The target is a resolvase helix-turn-helix domain-containing protein from Clostridium, or possibly one domain of it. Its site is mostly helical, mixing exposed hydrophobic side chains with polar and charged ones. The binder is a 116-residue nanobody.

Target sequence: MNELDQLRKENAELKDEISRLKNRGAGRHNKFNAYQISNMKNARHKGLTYKQIAEIYNCSTSLIHKLINEK

Starting nanobody: QVQLQESGGGLVQAGGSLRLSCVASGRTISDDVMVWFRQAPGKERKFVAAILGSRTVYAESVKGRFTISRDNAKNTVHLQMNSLKPEDTAVYYCHSFSNYGSGSYWGKGTQVTVSS

Here is the predicted structure of the unmutated complex.
Amino acid sequence: MNELDQLRKENAELKDEISRLKNRGAGRHNKFNAYQISNMKNARHKGLTYKQIAEIYNCSTSLIHKLINEK
Amino acid sequence: QVQLQESGGGLVQAGGSLRLSCVASGRTISDDVMVWFRQAPGKERKFVAAILGSRTVYAESVKGRFTISRDNAKNTVHLQMNSLKPEDTAVYYCHSFSNYGSGSYWGKGTQVTVSS
């Protein structure tokens, strides 16, 4: 694993943990990091359906639609 | 540098089976979404199957015939292809979406030819 990929993985994990800590007591907030959302957009562009993307990421089709179309 | 290397393609009669492998180097793929695409002559690349962790999803045209799997100890993804049809003839590409880095990566492809 190259050092840049390792640092990016750690950065994404830390950002997710910070988000969870900020939102404790209010329930779950955002379970996908920015790289995962970018990959959902890329997968849609490459021809996967919203349903297929939702199945692979284990979430609702509505959430995938929202995440892909969010600016 | 991430490299994906497909293997296991070849010529097979309709009804036969092949097992494709995609070995990754330069990065551990256990957290990636790994995808098989295929491209028939003169056509665009089309989705075949994807895996993330233990979750799998398939194109409708291959459901029940193809099985995607992952061997994290060998940094490898497989595509078991059963009940092959001439319509499955294509170059099969392995593709990764990294969950912690920008970019996506393609293998060079492996030819699968199914004769009647």

All structures and binding effects here come from computation, not measurement. Numbering is sequential along each chain, with no antibody scheme, and every replacement is in the nanobody.

Initially, the nanobody's CDR2 loop lies against target Ile56 and its neighbours, while CDR3 reaches target Asn39. Framework residues Phe37, Phe47 and Trp106 together cover target Lys46, Leu48 and Gln52. Each round is built on and compared with the best design so far, the working design.

## Round 1: position 99

How does glutamate in place of Asn99 alter the interaction? It leaves the predicted interaction about the same, and is not kept. Glu99 trades a hydrogen bond to target Asn39 for one to target Tyr57 and touches target Gln36, while binder Val33 loses contact with that tyrosine. Gains and losses may cancel.

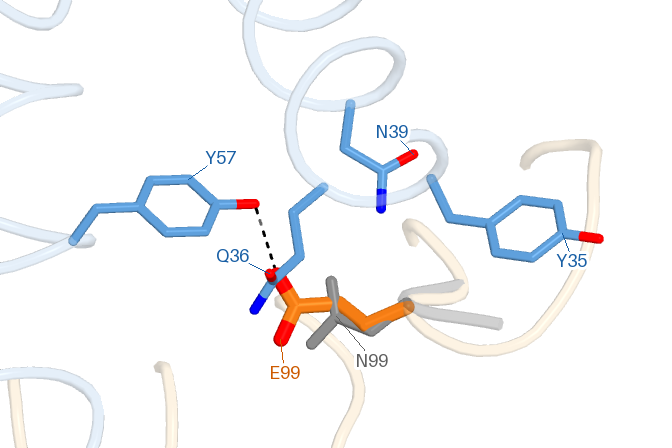
Glutamate (orange) in place of Asn99 (gray, overlaid), with target Tyr35, Gln36, Asn39 and Tyr57 in blue. Throughout, dashed lines are the polar contacts of just the one model drawn; the discussion ignores those that don't recur across predictions.

## Round 2: positions 52 and 55

Do arginine in place of Leu52 and histidine in place of Arg55 leave binding intact? Yes, and they improve predicted binding, so both enter the working design. Arg52 keeps leucine's contacts with target Ile56 and Tyr57 and adds a hydrogen bond to the Ile56 backbone. His55 still touches target Ile56 and Asn58 but loses the hydrogen bond to Asn58. Arginine's long stem and polar tip may suit position 52, though neither replacement is tested alone.

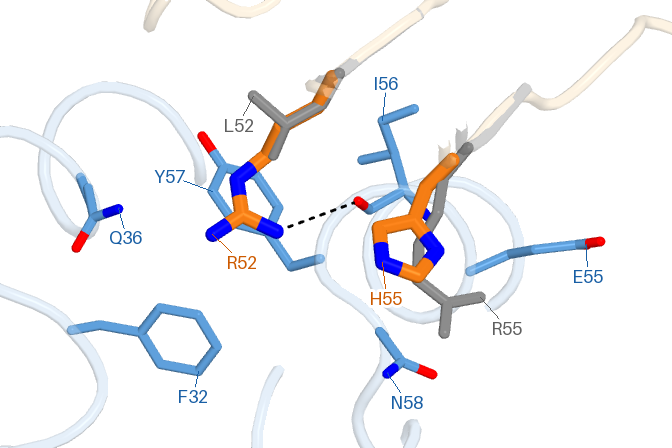
Arg52 and His55 replacing leucine and arginine, near target Ile56, Tyr57 and Asn58.

## Round 3: position 55

Does lysine in place of His55 compromise binding? No, predicted binding is intact, though no better. Lysine stays against target Ile56 and exchanges target Asn58 for Glu55 without forming a salt bridge. His55 stays.

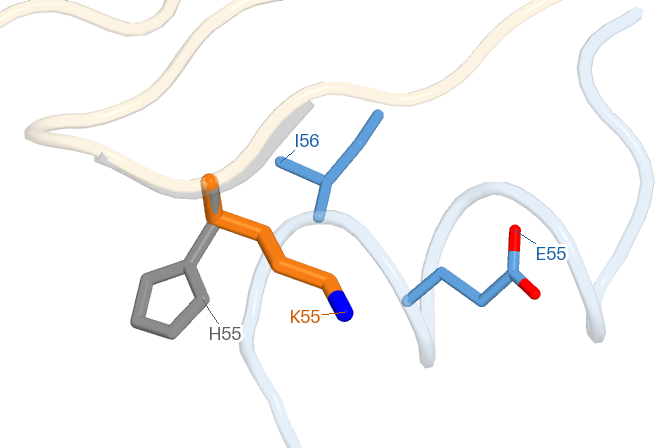
Lysine in place of His55, near target Glu55 and Ile56.

## Round 4: positions 52, 98 and 103

Would threonine in place of Arg52, tyrosine in place of Ser98 and glutamate in place of Gly103 make binding worse or better? Worse, by prediction, so none is kept. Tyr98 touches target Arg8 and Glu103 forms a salt bridge with it, but the shorter Thr52 loses target Tyr57 and the hydrogen bond to target Ile56. Those losses may outweigh the gains.

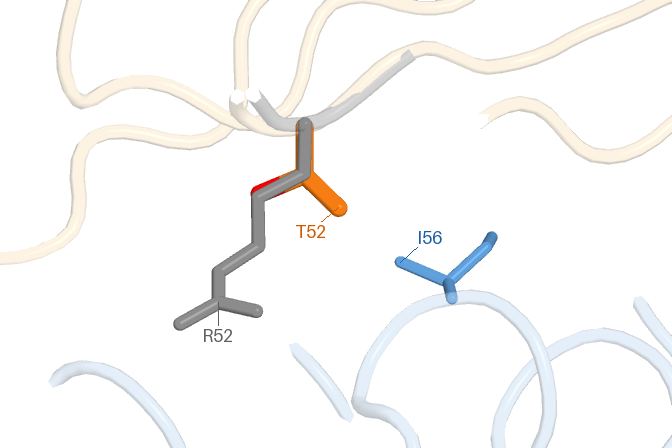
Threonine in place of Arg52, beside target Ile56.

## Round 5: positions 57, 95 and 99

Is complex formation favoured or disfavoured by arginine in place of Val57, glutamate in place of His95 and isoleucine in place of Asn99? Strongly disfavoured in the prediction, and all are dropped. No reliable arrangement of the complex emerges to explain why. Disturbing Val57 against target Gln52, Glu55 and Ile56, or His95 against target Lys46, could contribute.

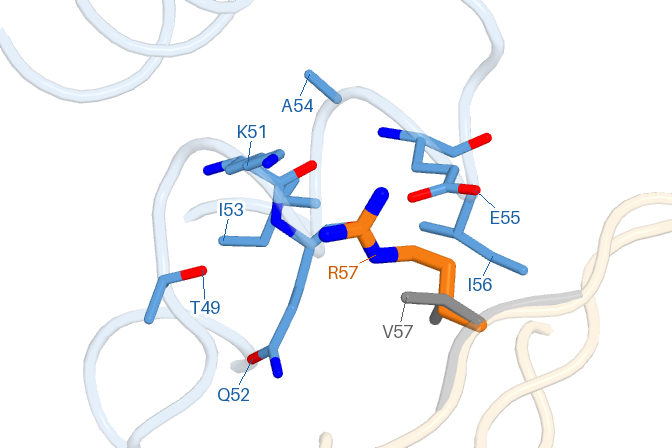
Arginine in place of Val57, overlaid on the earlier complex near target Gln52, Glu55 and Ile56.

## Round 6: positions 52 and 99

Would isoleucine in place of Arg52 and tryptophan in place of Asn99 help or hurt? They are predicted to hurt greatly, and are discarded. The nanobody cannot be placed with confidence, so the cause is uncertain. Isoleucine's side chain cannot hydrogen-bond to target Ile56 as arginine's does, while Asn99 has only glancing contacts to lose.

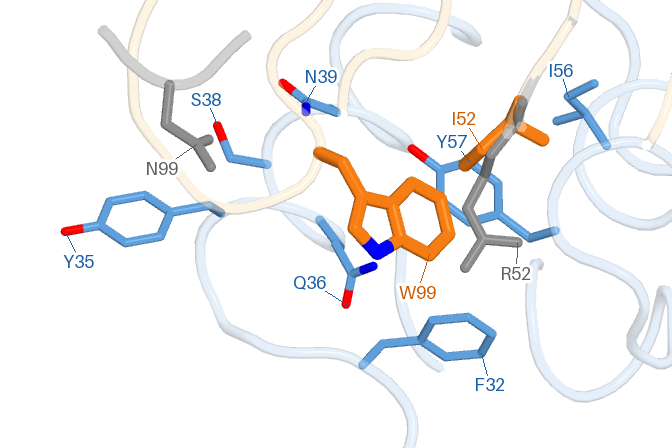
Ile52 and Trp99 replacing arginine and asparagine, overlaid on the earlier complex near target Asn39, Ile56 and Tyr57.

## Round 7: positions 97 and 99

How do glutamine in place of Phe97 and leucine in place of Asn99 alter the interaction? The predicted interaction is greatly diminished, and neither is kept. The pair removes a ring lying against target Asn39, Asn42 and Ala43 and makes position 99 nonpolar. Without a dependable structure, the loss cannot be traced to either.

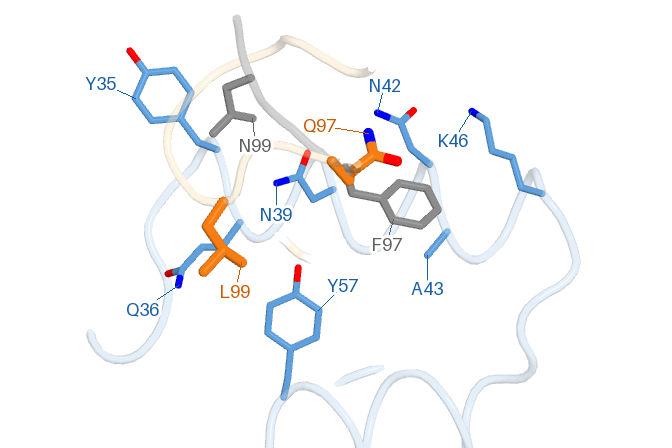
Gln97 and Leu99 replacing phenylalanine and asparagine, overlaid on the earlier complex near target Asn39, Asn42 and Ala43.

## Round 8: position 57

Does alanine in place of Val57 leave binding intact? Yes, and modelled binding improves, so Ala57 joins the working design. It gives up target Glu55 but still touches target Gln52 and Ile56. The backbone of binder Tyr58 gains a hydrogen bond to that glutamine, and binder Val33 meets the isoleucine. The smaller side chain may let CDR2 settle closer, even though binder Lys63 now approaches the like-charged target Lys51.

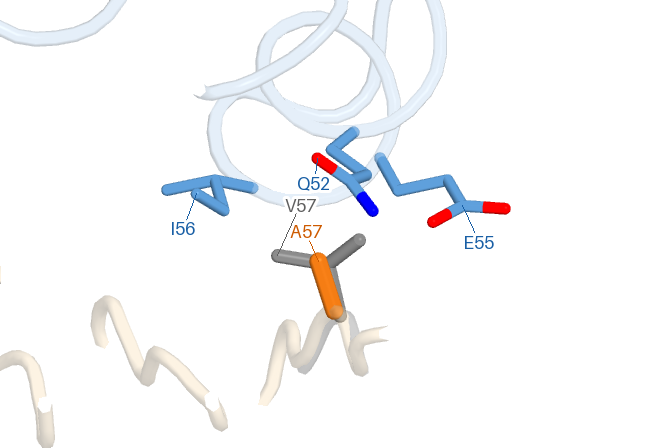
Alanine in place of Val57, near target Gln52, Glu55 and Ile56.

## Round 9: positions 97 to 99

Do glutamine in place of Phe97, lysine in place of Ser98 and phenylalanine in place of Asn99 compromise binding? No, computed binding holds about level, and the working design stands. Gln97 loses target Asn42, Ala43 and Lys46 but hydrogen-bonds to target Asn39, as does the Lys98 backbone. Phe99 rests against target Gln36 and Tyr57. Gln97 is therefore tolerable in this setting, despite round 7.

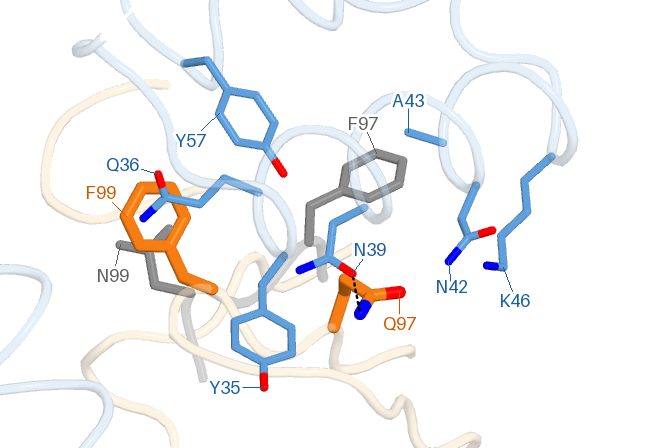
Gln97 and Phe99 replacing phenylalanine and asparagine, near target Gln36, Asn39 and Tyr57.

## Round 10: position 99

With Ala57 present, would glutamate in place of Asn99 make binding worse or better? Neither, by prediction, so Asn99 stays. Where asparagine only grazes target Tyr35 and Asn39, glutamate again reaches target Gln36 and hydrogen-bonds to target Tyr57. Binder Val33 and Ala57 lose target Ile56, perhaps offsetting that gain.

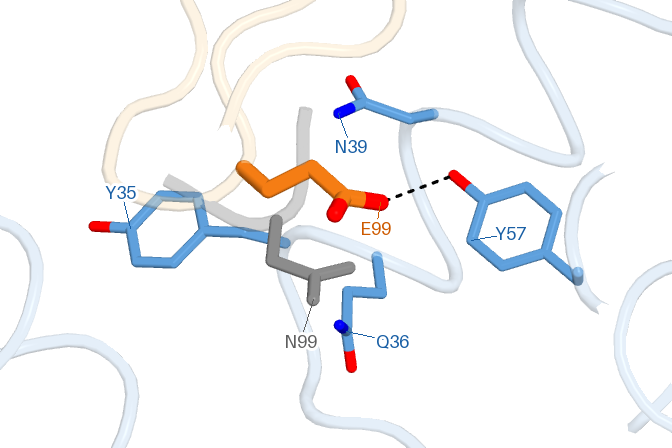
Glutamate in place of Asn99, near target Tyr35, Gln36, Asn39 and Tyr57.

## Round 11: positions 56 and 99

Is complex formation favoured or disfavoured by valine in place of Thr56 with glutamate in place of Asn99? Neither; predicted formation is essentially unaffected, and both are set aside. Val56, like threonine, only skims the target. Glu99 bonds to target Tyr57 again, and the same contacts with target Ile56 are lost.

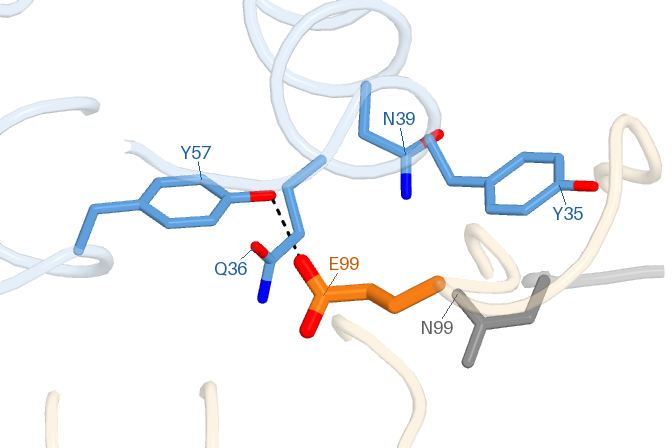
Glutamate overlaid on Asn99, beside target Gln36 and Tyr57.

## Round 12: positions 98 and 101

Would aspartate in place of Ser98 and asparagine in place of Gly101 help or hurt? Neither, really, in the model, so they are not kept. Asp98 turns a faint contact with target Asn39 into a backbone hydrogen bond, but its charge finds no partner. Asn101 merely brushes target Tyr35.

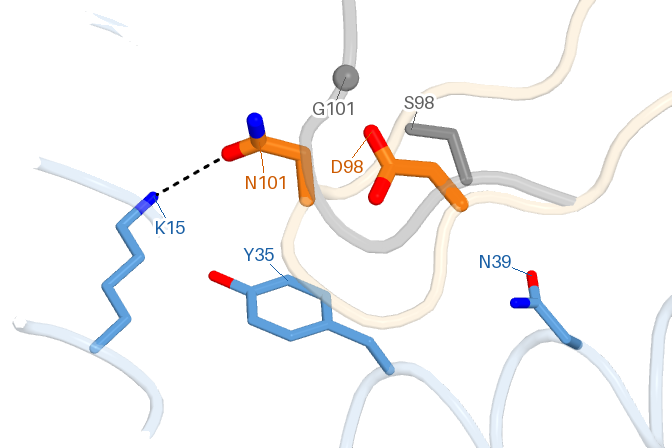
Asp98 and Asn101 replacing serine and glycine, near target Lys15, Tyr35 and Asn39.

## Round 13: positions 97, 98 and 100

How do leucine in place of Phe97, glycine in place of Ser98 and aspartate in place of Tyr100 alter the interaction? They leave it about unaltered in the prediction, and none is adopted. Of the ring's contacts, Leu97 retains only target Asn39, to which the Gly98 backbone hydrogen-bonds. Asp100 skirts target Lys9, Glu13 and Tyr35, where tyrosine has no steady contact. Both aromatic rings appear dispensable here.

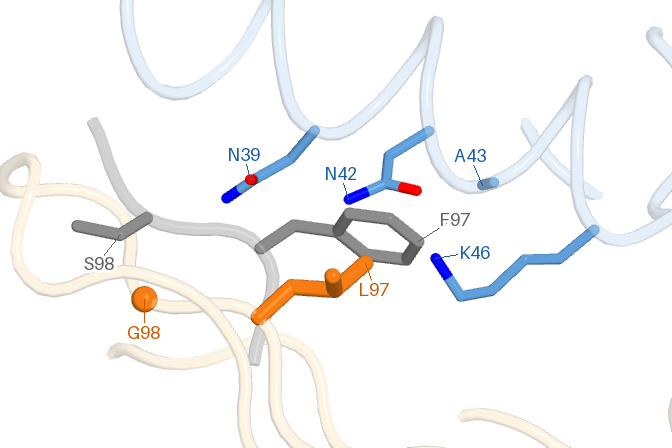
Leu97 and Gly98 replacing phenylalanine and serine, near target Asn39, Asn42, Ala43 and Lys46.

## Round 14: position 101

Does asparagine in place of Gly101 alone leave binding intact? Yes, predicted binding is essentially untouched, and Gly101 stays. The added side chain just reaches target Tyr35. Binder Asn99 gains contacts with target Asn33 and Gln36, to no evident benefit.

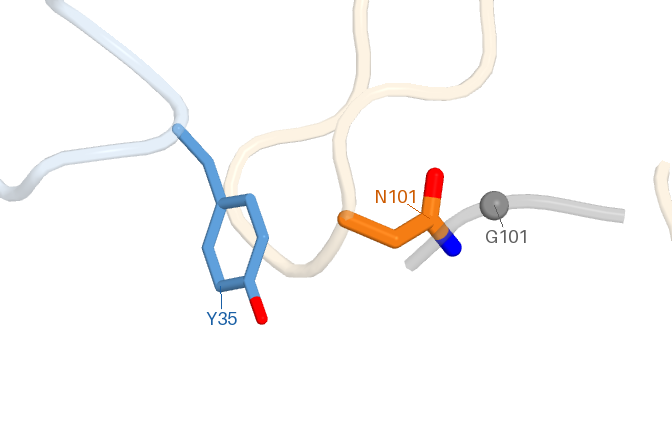
Asparagine in place of Gly101, beside target Tyr35.

## Round 15: positions 57, 58 and 99

Do proline in place of Ala57, histidine in place of Tyr58 and glutamine in place of Asn99 compromise binding? Yes, predicted binding is severely compromised, and all are rejected. Pro57 shifts from target Gln52 to Glu55, and His58 loses the backbone hydrogen bond to target Gln52. Proline's rigidity may distort this stretch, at a cost that a new hydrogen bond from Gln99 to target Gln36 does not repay.

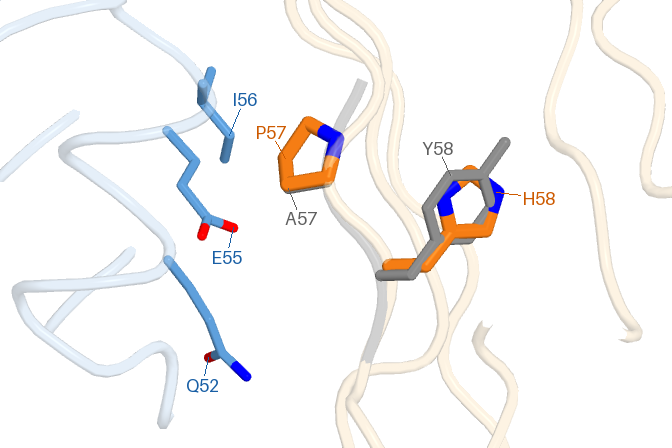
Pro57 and His58 replacing alanine and tyrosine, near target Gln52, Glu55 and Ile56.

## Round 16: position 56

Would valine in place of Thr56 alone make binding worse or better? Neither, as computed, so Thr56 remains. These similarly shaped side chains both graze target Glu55, suggesting that the hydroxyl matters little.

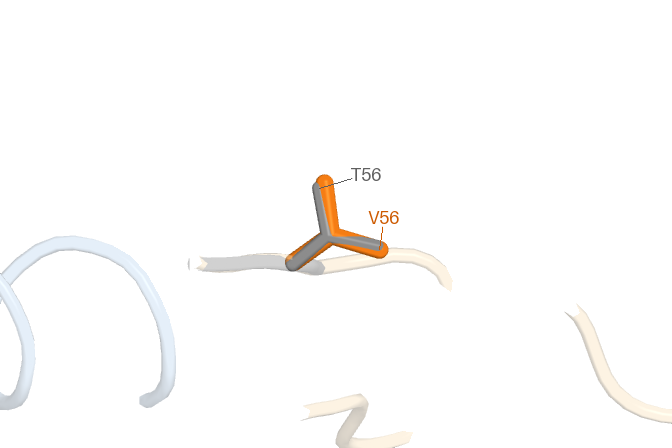
Valine in place of Thr56, with no target residue close enough to draw.

## Round 17: position 50

Is complex formation favoured or disfavoured by methionine in place of Ala50? It is predicted to be strongly disfavoured, so Ala50 stays. Alanine's methyl group sits directly against target Ile56, probably leaving no room for a longer chain. The variant gives no trustworthy structure to confirm this.

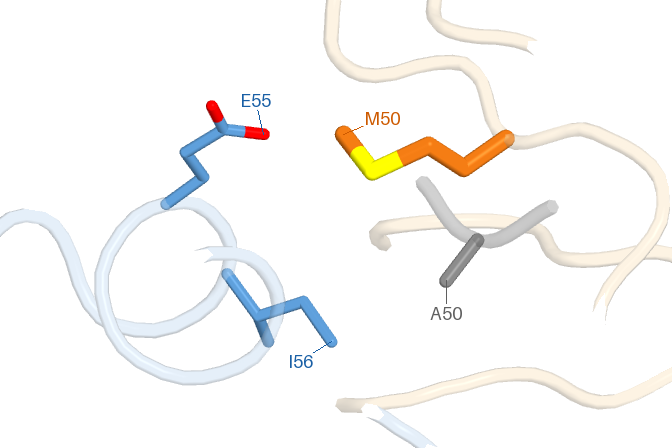
Methionine in place of Ala50, near target Glu55 and Ile56.

## Round 18: positions 97 to 99

Would methionine in place of Phe97, aspartate in place of Ser98 and glutamate in place of Asn99 help or hurt? They help predicted binding, and all are kept. Met97 retains only target Asn39, but its two neighbours move beyond glancing contact. Asp98 forms a salt bridge with target Arg8 and a backbone hydrogen bond to target Asn39. Glu99 lies against target Gln36 and hydrogen-bonds to target Asn39, Tyr57 and, through its backbone, Asn33.

Elsewhere, binder Arg27 pairs with target Asp5 while nearing the like-charged target Arg8, and binder Val33 and Ala57 lose target Ile56. Neither acidic replacement brings a gain in earlier rounds, so the benefit may depend on the combination.

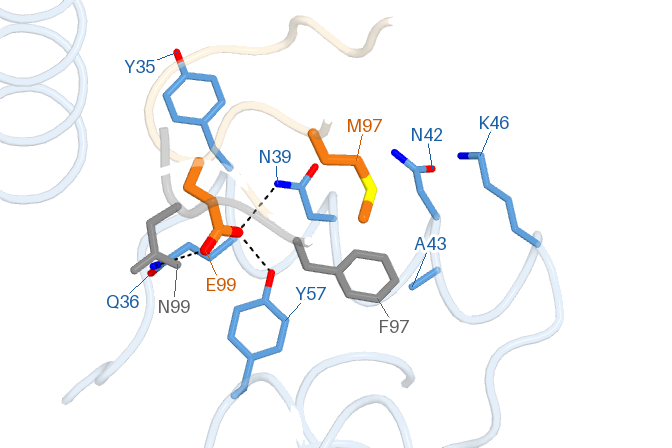
Met97 and Glu99 replacing phenylalanine and asparagine, near target Gln36, Asn39 and Tyr57.

## What the target wants

Round 18 gives the best design overall, with a confidently modelled interface and far better predicted binding than the start. It carries Arg52, His55, Ala57, Met97, Asp98 and Glu99.

Final nanobody: QVQLQESGGGLVQAGGSLRLSCVASGRTISDDVMVWFRQAPGKERKFVAAIRGSHTAYAESVKGRFTISRDNAKNTVHLQMNSLKPEDTAVYYCHSMDEYGSGSYWGKGTQVTVSS

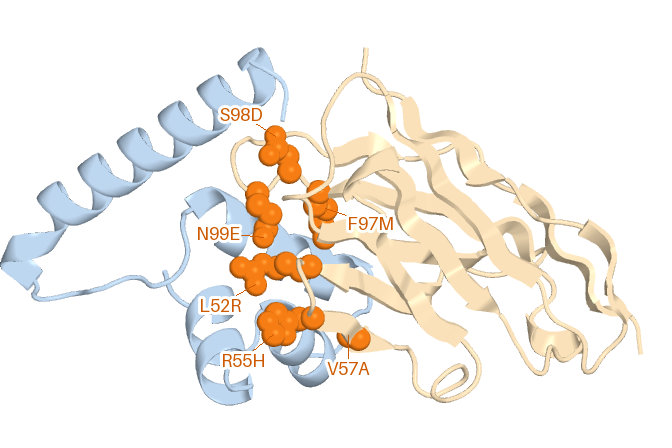
The final complex, with the target pale blue, the nanobody pale orange and the replaced side chains as orange spheres.

Around target Gln52, Ile56 and Tyr57, the predictions favour a close-fitting CDR2. That means small side chains at binder positions 50 and 57, a backbone hydrogen bond from Tyr58, and Arg52, alongside His55, supplying both packing and a hydrogen bond. Binder Phe37, Phe47, His95 and Trp106 cover target Lys46 and Leu48 in both the starting and final designs.

In CDR3, they favour Met97 with acidic residues at 98 and 99, together engaging target Arg8, Asn39 and Tyr57. CDR1 adds complementary charges, with binder Arg27 at target Asp5 and binder Asp31 at target Lys9. The replacements tried at binder positions 56 and 101 matter little.

The clearest thing to avoid is bulk at binder position 50. The predictions also disfavour designs that lose Arg52, put arginine or proline at 57, or pair Gln97 with Leu99, although that evidence comes only from combined replacements.